# Editing a nanobody against a bacterial monooxygenase

The target, a bacterial monooxygenase or one domain of it: MNRVSSAAGRDTGISDRTPENPVRVILWCRQPTAGPADLQAAYHEVSGRLQGTEGLLGNALWESVLDPGGWLVVSEWVSFAAFRRWEQGPEHRAATAPLRPYQDATRSRTYDLYRVRAAY

The starting binder, a nanobody: QVQLQESGGGLVQAGGSLRLSCAASGSVSSIYNMTWYRQAPGKQREWVATMLSDGSTIYASSVEGRFTLSRDNAKNTVYLQMNSLKPEDTAVYYCNLSRWRDNYWGQGTQVTVSS

Predicted complex (target, then binder):
């Protein structure tokens, strides 16, 4: 039973809960000047540590075709609440530490978060 | 729909060699990464090495120069040649086949390196 109540004034949220959409987390990274191998290794290490995380649907490493040296780590979670629970939990910092040196410092945020509204 | 079978583990003395195999069956595509992880008792699962879909390989620093990945596409099998083994290489070794949200794991093969 997973529905969506309209946010229009008709549904004031008296008692019904709507299911949350999945979210995708985008982490911008840059490869070292020596090449991408250390970033790739960090990604695989983090992915191994994340196995079994409740609510994590998957993750991927993307290399930018148009911005040489630019990379993304992308993950998908069943809901924002699931992602937030993991992010606020005790293991988050240790599990993601290998990727921290490669986060793109030129961005105003180190990651972004999108709710999936449709996908094919 | 994809099944993985690791083999080749065993007991070996330090300095010795083993070759692990990970055979994939089912609907296997070249777009999957094939990765070896290992886990010793009481420790987190540790990444060892990955063969990317284009055939390139990357290794954890702890094994680089000692371990080598290779592939036999006709058999859908990836091999991990482990040389100069050390007691700290002792673990259950797991093969993983992955793409985005698809993850397949073998049951693991035990490697024990005695000093």
């Amino acid at each position: 039973m997973n529905r969506v109540s309209s946010a229009a004034g008709r549904d004031t949220g008296i008692s019904d809960r709507t299911p949350e959409n999945p979210v995708r987390v985008i982490l911008w990274c840059r490869q070292p000047t020596a090449g991408p191998a250390d970033l790739q290794a960090a990604y695989h290490e983090v992915s191994g540590r994340l196995q079994g995380t409740e609510g994590l649907l998957g993750n991927a490493l993307w290399e930018s075709v148009l911005d040489p040296g630019g990379w993304l780590v992308v993950s998908e979670w069943v809901s924002f609440a699931a992602f937030r629970r993991w992010e606020q939990g005790p293991e988050h910092r240790a599990a993601t530490a290998p990727l921290r040196p490669y986060q793109d410092a030129t961005r105003s945020r180190t990651y972004d978060l999108y709710r999936v509204r449709a996908a094919y | 729909q994809v099944q993985l079978q690791e083999s080749g583990g065993g007991l070996v003395q330090a300095g010795g060699s083993l070759r692990l195999s990970c055979a994939a069956s089912g609907s296997v595509s070249s777009i999957y990464n094939m990765t070896w992880y290992r886990q010793a008792p009481g420790k987190q699962r540790e990444w060892v090495a990955t063969m990317l879909s284009d055939g390139s390989t990357i290794y954890a620093s702890s094994v680089e120069g000692r371990f080598t990945l290779s592939r036999d596409n006709a058999k859908n099998t990836v091999y991990l040649q482990m040389n100069s083994l050390k007691p700290e290489d002792t673990a259950v070794y797991y093969c993983n086949l992955s793409r985005w949200r698809d993850n397949y794991w073998g049951q693991g093969t035990q490697v024990t390196v005695s000093s």

The site combines a helix and neighbouring strands. Along the helix, the binder's framework residues Y37 and W47 and CDR2 residues T50 and I58 cover target Q40, A41, H44, E45 and G48. On the strands, CDR3 residue W100 lies against target N59, A60, V74 and E76, while binder R101 forms a salt bridge with that glutamate. Binder W105 meets target Q51 in a loop.

All structures, and all verdicts on whether an edit helps or hurts binding, come from computation rather than measurement. Numbering runs sequentially along each chain, not by an antibody scheme, and residues belong to the binder unless marked as the target's. Each candidate is built from and compared with the working design, the best so far.

## T50A, I58L and R101K

Would T50A, I58L and R101K mature affinity?

Prediction: Yes, affinity improves. The smaller A50 still rests against target H44, and L58 reaches target A37 and Q40 where isoleucine met Q40 and H44. K101 keeps the contact with target L57 and the salt bridge to target E76, despite sitting near the positive target R24. The hydrophobic side chains may fit the helix better, but no edit can be credited alone. All three enter the working design.

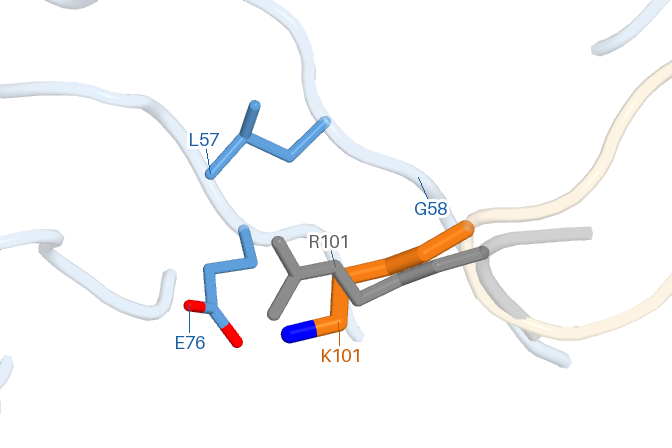
R101K beside target L57, G58 and E76, with the old side chain gray, the new one orange and target residues blue. Throughout, dashed lines are the polar contacts of just the one model drawn; the description keeps to bonds found in a majority of the models.

## N33T, L52F and K101R

Are N33T, L52F and K101R favourable for binding?

Prediction: No, strongly unfavourable. In CDR1, T33 loses asparagine's faint contact with target H44. In CDR2, F52 only grazes target Q40 and H44, as leucine did. R101 retains the salt bridge, and framework Q44 even gains a hydrogen bond to target R49. These contacts do not explain so large a drop.

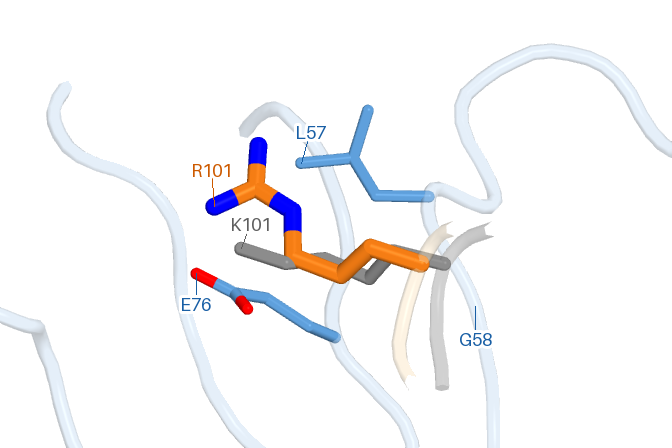
K101R with target L57, G58 and E76.

## A50H, K101N and N103E

Is the A50H, K101N, N103E variant a stronger binder?

Prediction: No, much weaker. It cannot be placed reliably on the target, so its new contacts are unknown. Histidine adds bulk where alanine met target H44, N101 has no charge to pair with target E76, and glutamate replaces a CDR3 asparagine that hydrogen-bonded to target Q51. Any of these could contribute.

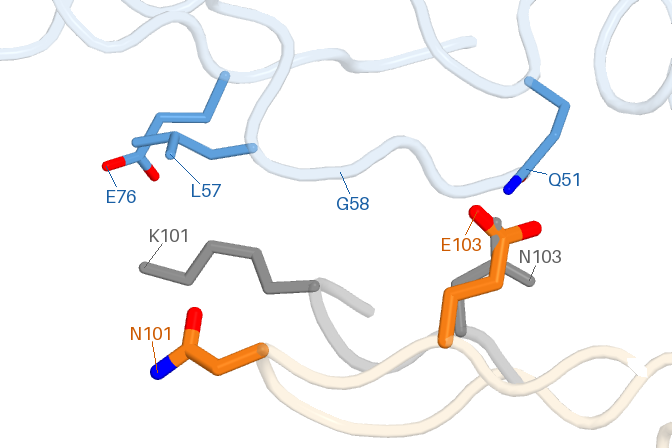
K101N and N103E laid onto the earlier design's pose, near target Q51, L57 and E76.

## A50L and K101N

Would the A50L, K101N variant outcompete the working design?

Prediction: No, it would plausibly lose by a wide margin. Again no dependable binding arrangement emerges, this time with N103 intact. Crowding at target H44, loss of the charge facing target E76, or both may be responsible.

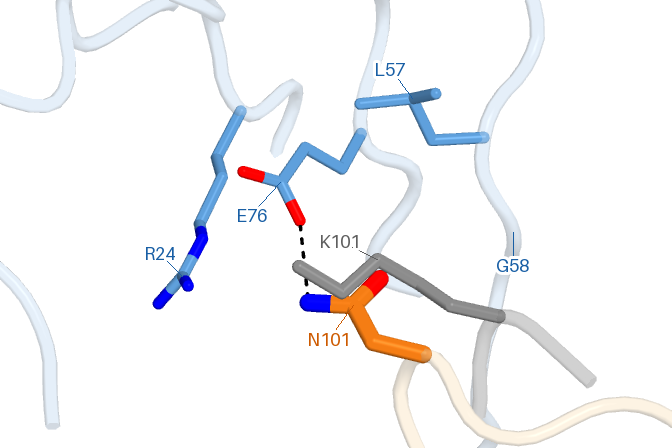
K101N with target R24, L57, G58 and E76.

## N33G and W100L

Gain, loss or no change from N33G and W100L?

Prediction: A large loss. G33 no longer brushes target H44. Tryptophan spanned target G58 to A60 and V74 to E76; leucine keeps part of that patch and reaches target R24, but lets go of G58 and E76. K101 also loses its salt bridge and its contact with target L57, and N103 its hydrogen bond. The broad indole ring may help hold the whole CDR3 loop in place.

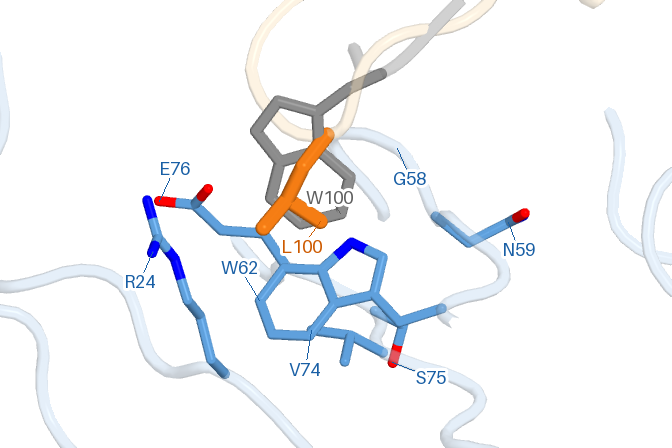
W100L among target R24, N59, V74, S75 and E76.

## L58H and W100F

Will the target be bound less tightly after L58H and W100F?

Prediction: Yes, far less tightly. The model finds no convincing placement. Histidine brings polarity to leucine's spot beside target A37 and Q40, and phenylalanine, though aromatic, offers the strands less surface than tryptophan. Their effects cannot be separated.

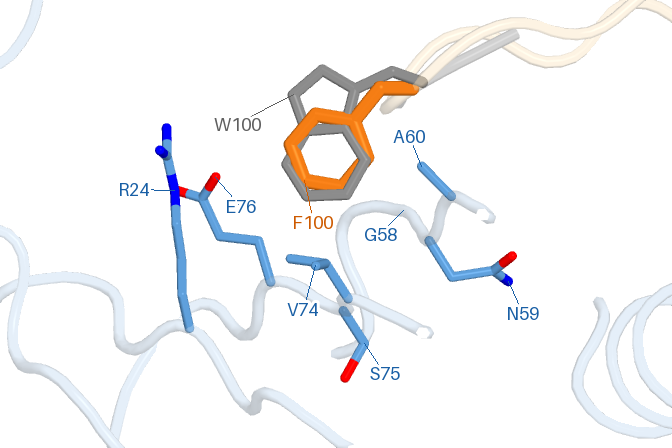
W100F with target N59, A60, V74 and E76.

## L58T and K101M

Would L58T and K101M count as affinity-maturing edits?

Prediction: No, they erode affinity severely. The bound arrangement becomes uncertain. Threonine is shorter and more polar than the leucine that reached target A37. Methionine resembles lysine in shape and might still touch target L57, but it cannot form a salt bridge with target E76.

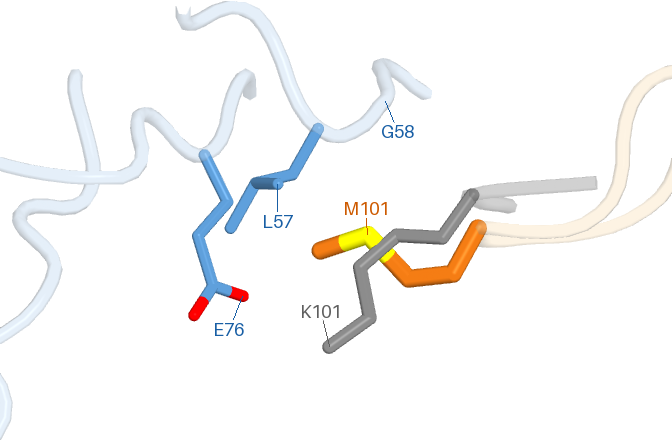
K101M beside target L57, G58 and E76.

## L58K and W100F

Could you say whether L58K and W100F favour binding?

Prediction: They are very unfavourable. No trustworthy complex results. A charge replaces the hydrophobic contact with target A37 and Q40, while the ring on the strands shrinks. Both candidates containing F100 also change position 58, so phenylalanine's own cost remains unknown.

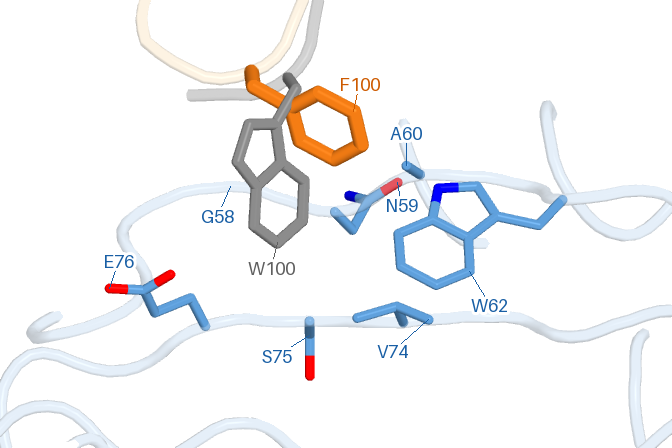
W100F laid onto the earlier design's pose, near target N59, A60, V74 and E76.

## L52F and L58Q

Does the L52F, L58Q variant bind more strongly?

Prediction: No, far more weakly. Its position on the target is unresolved even though CDR3 is unedited. F52 adds bulk at the margin of target Q40 and H44, and Q58 puts a polar amide in place of leucine beside target A37. An intact CDR3 sequence appears insufficient without a suitable CDR2.

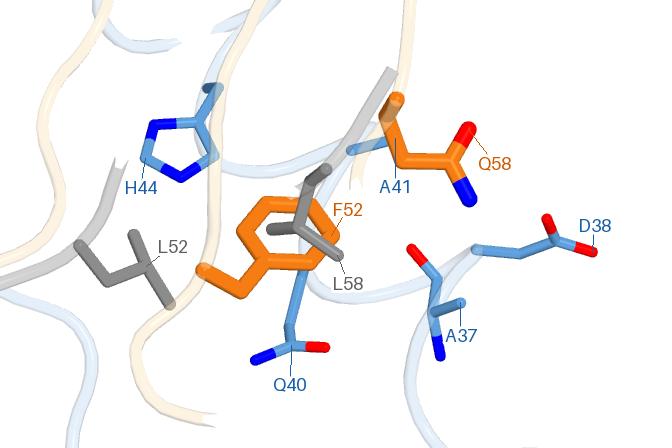
L58Q and L52F with target A37, Q40, A41 and H44.

## N33R, T35L and L52T

Would the N33R, T35L, L52T variant beat the working design to the target?

Prediction: No, it would plausibly fall far behind. In CDR1, L35 presses against target H44, which threonine only skimmed. However, R33 and T52 lose their predecessors' light contacts, and W47 comes away from target E45. The extra bulk at 35 may shift the framework against the helix, though that edit is not isolated.

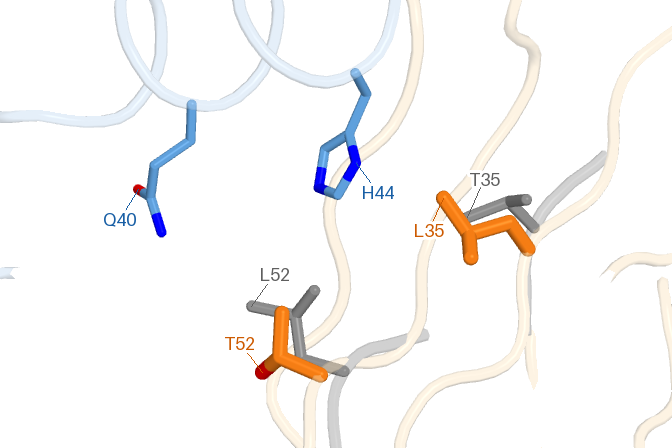
T35L and L52T beside target Q40 and H44.

## A50Y, L58Q and W100Q

Do A50Y, L58Q and W100Q bring a gain, a loss or no change?

Prediction: A heavy loss. No credible docking arrangement is found. Tyrosine puts a large ring where a methyl group met target H44, and two flexible polar glutamines replace the hydrophobic contacts with target A37 and the strands. Both halves of the interface are probably disturbed.

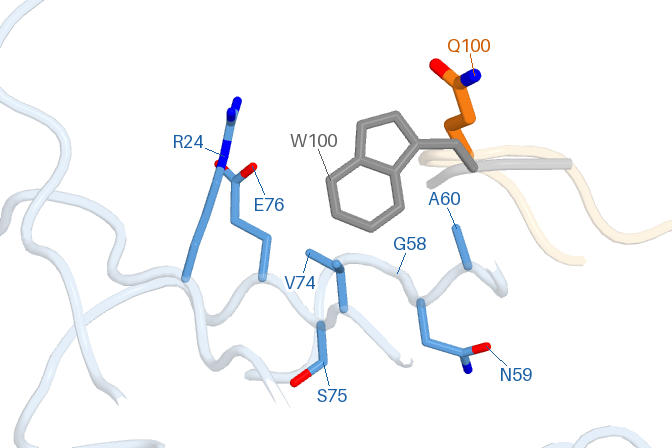
W100Q laid onto the earlier design's pose, near target N59, A60, V74 and E76.

## A50I, K101R and N103D

Is the target held less tightly after A50I, K101R and N103D?

Prediction: Yes, much less tightly. The binder has no reliable placement. Arginine paired with target E76 in earlier complexes, so suspicion falls more on the bulky isoleucine facing target H44, or on the negative charge replacing the amide that bonded to target Q51.

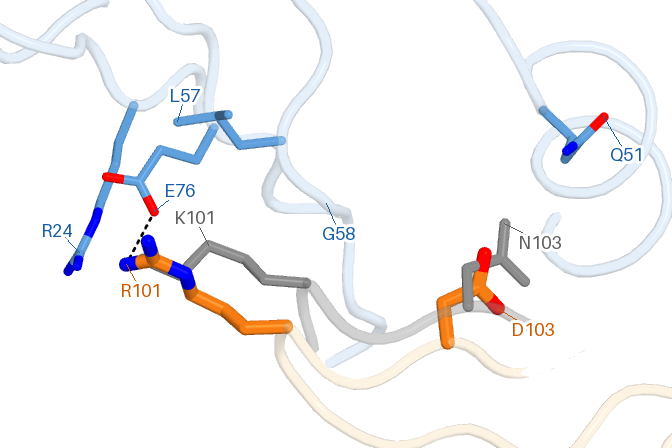
K101R and N103D with target R24, Q51, L57 and E76.

## T35L, K101I and N103G

Do T35L, K101I and N103G mature affinity?

Prediction: No, affinity falls sharply. The model cannot settle on a complex. Leucine enlarges the side chain near target H44, isoleucine removes the charge facing target E76, and glycine has no side chain to offer target Q51. Losing the salt bridge is one plausible cause among these.

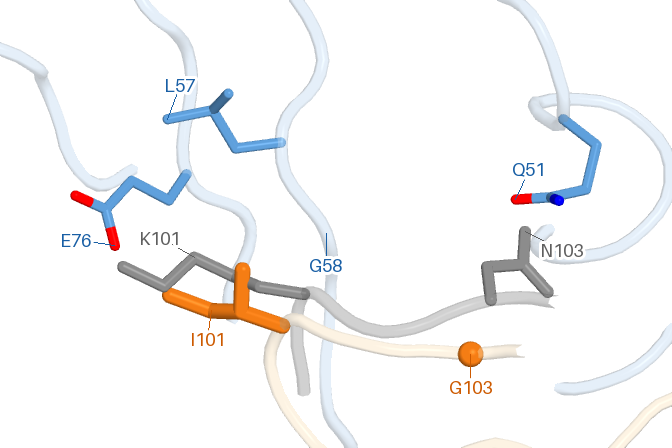
K101I and N103G with target Q51, L57, G58 and E76.

## L52N and S98G

Are L52N and S98G favourable edits?

Prediction: Yes, favourable. N52 stays at the fringe of target Q40 and H44, and CDR3 position 98 makes no lasting target contact as either serine or glycine. N33 now sits more fully against target H44, while N103 loses its hydrogen bond to target Q51, which thus seems dispensable. The contacts explain little; glycine may let CDR3 adopt a better shape, or asparagine may suit the interface edge. Both edits join the working design.

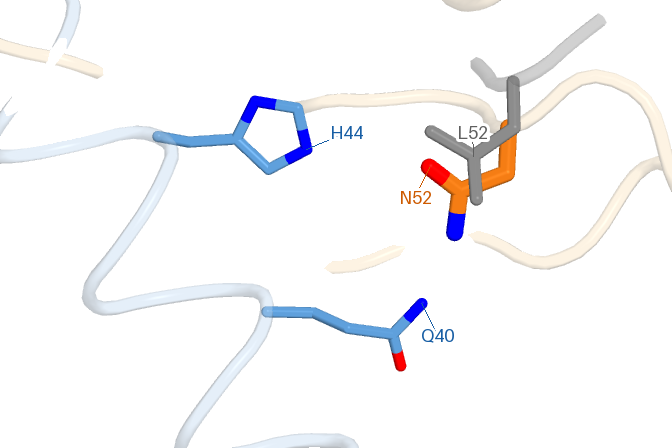
L52N beside target Q40 and H44.

## L58R, W100L and K101H

Is the L58R, W100L, K101H variant a stronger binder?

Prediction: No, a far weaker one. Its bound position is indeterminate. Arginine introduces charge beside target A37, leucine offers the strands less surface than tryptophan, and histidine, short and mostly neutral, is probably a poor substitute for lysine at target E76.

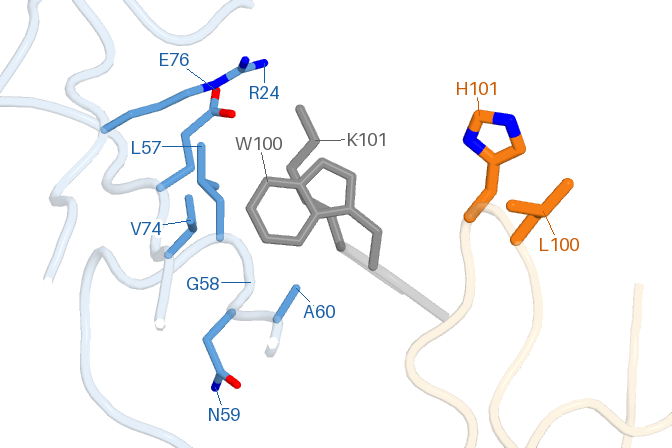
W100L and K101H laid onto the earlier design's pose, near target L57, N59, V74 and E76.

## N33Q and L58W

Would the N33Q, L58W variant outcompete the working design?

Prediction: No, it would plausibly lose badly. The longer Q33 only brushes target H44, where asparagine sat firmly. W58 keeps contact with target Q40 and adds a hydrogen bond to it, but gives up target A37. That new bond does not rescue the pair, perhaps because leucine's shape fits the helix better.

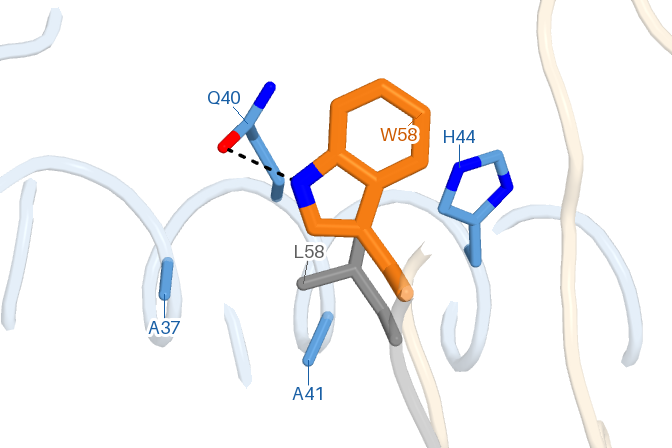
L58W with target A37, Q40, A41 and H44.

## N33D and T35V

Gain, loss or no change from N33D and T35V?

Prediction: A gain. D33 gives up steady contact with target H44, while V35 grazes it just as threonine did. Framework Y37 acquires a hydrogen bond to the backbone of target G48. Valine replaces threonine's hydroxyl with a methyl at nearly the same size, which may help seat the framework, but the credit could belong to either edit. Both pass into the working design.

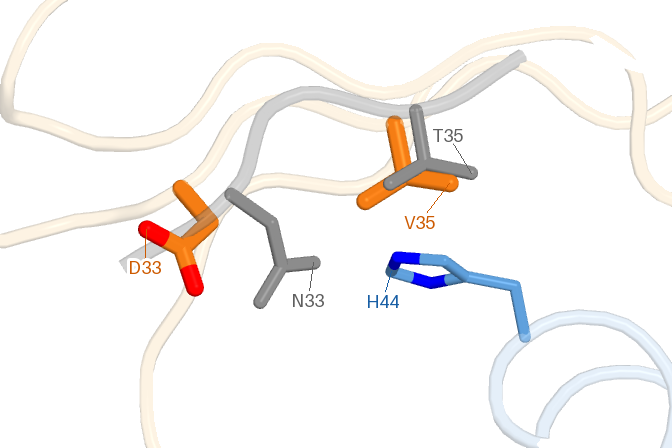
N33D and T35V beside target H44.

## A50H and W100N

Will A50H and W100N loosen binding?

Prediction: Yes, greatly. No well-defined complex is obtained. Histidine probably crowds target H44, and a small polar asparagine is unlikely to cover the strand surface that tryptophan occupied around target A60 and V74.

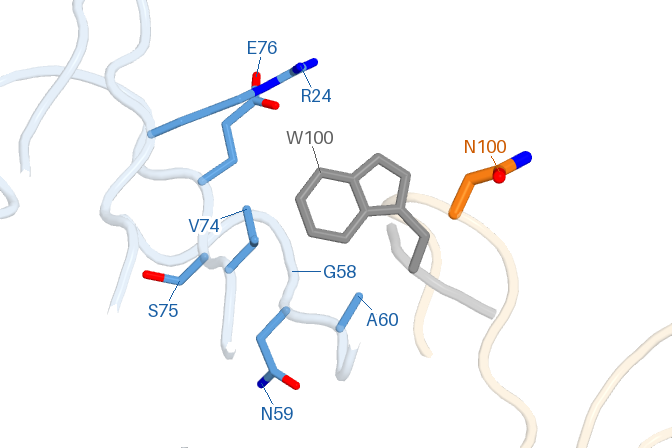
W100N laid onto the earlier design's pose, near target N59, A60, V74 and E76.

## A50V, L58R and W100Y

Would A50V, L58R and W100Y be considered affinity-maturing?

Prediction: No, they erode affinity greatly. The helix side gains contacts: V50 adds target A41, R58 trades target Q40 for a salt bridge with target D38, and D33 and V35 close in on target H44, the former with a hydrogen bond. But Y100 leaves tryptophan's patch and merely grazes target W62. K101 loses target L57, and Y37 its bond to target G48. The binder appears to shift, and its gains on the helix seem unable to repay the loss on the strands.

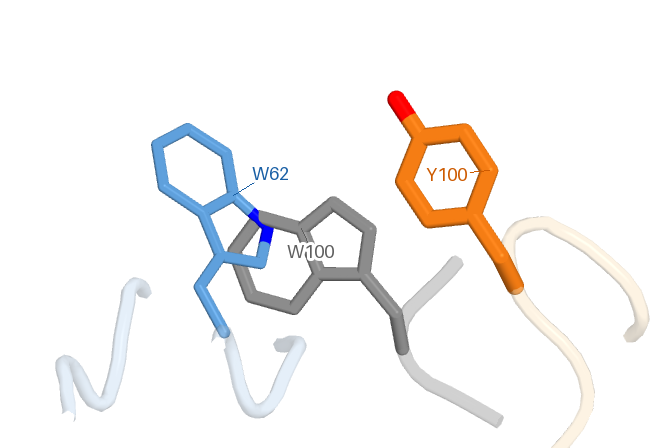
W100Y near target W62, with the old binder laid onto the new pose.

## The resulting design

The best design overall is the N33D, T35V candidate, which also carries T50A, L52N, I58L, S98G and R101K. Its interface is modelled with confidence, and it is predicted to bind far better than the start.

Its sequence: QVQLQESGGGLVQAGGSLRLSCAASGSVSSIYDMVWYRQAPGKQREWVAAMNSDGSTLYASSVEGRFTLSRDNAKNTVYLQMNSLKPEDTAVYYCNLGRWKDNYWGQGTQVTVSS

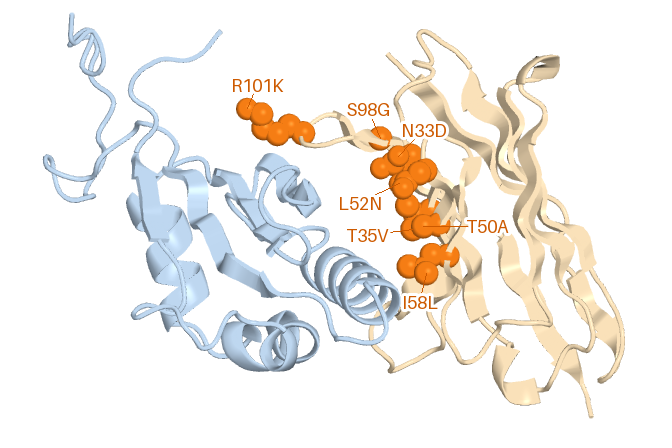
The whole final complex, with the target pale blue, the binder pale orange and side chains that differ from the start as orange spheres.

## What the target wants from a binder

The predictions favour a binder that holds the helix and strands together. Every candidate combines edits, so preferences at single positions are inferences.

On the strands, they favour tryptophan at 100, spread over target G58 to A60 and V74 to E76, and a long positive side chain at 101 to pair with target E76. Lysine is in the best design, though arginine also forms the bridge.

On the helix, they favour small alanine at 50 against target H44 and hydrophobic leucine at 58 against target A37, Q40 and A41. The framework completes the interface: Y37 hydrogen-bonds to the backbone of target H44 and G48, W47 covers target A41, H44 and E45, Q44 bonds to target R49, and W105 rests on target Q51. Around these, the predictions favour D33 with V35 and N52 with G98, pairs that make little direct contact.

They argue against enlarging 50, putting leucine at 35 or phenylalanine at 52, placing polar, charged or aromatic residues at 58, replacing W100, or removing the charge at 101. A new hydrogen bond or salt bridge is not by itself a sign of better predicted binding, particularly when existing contacts are lost along the way.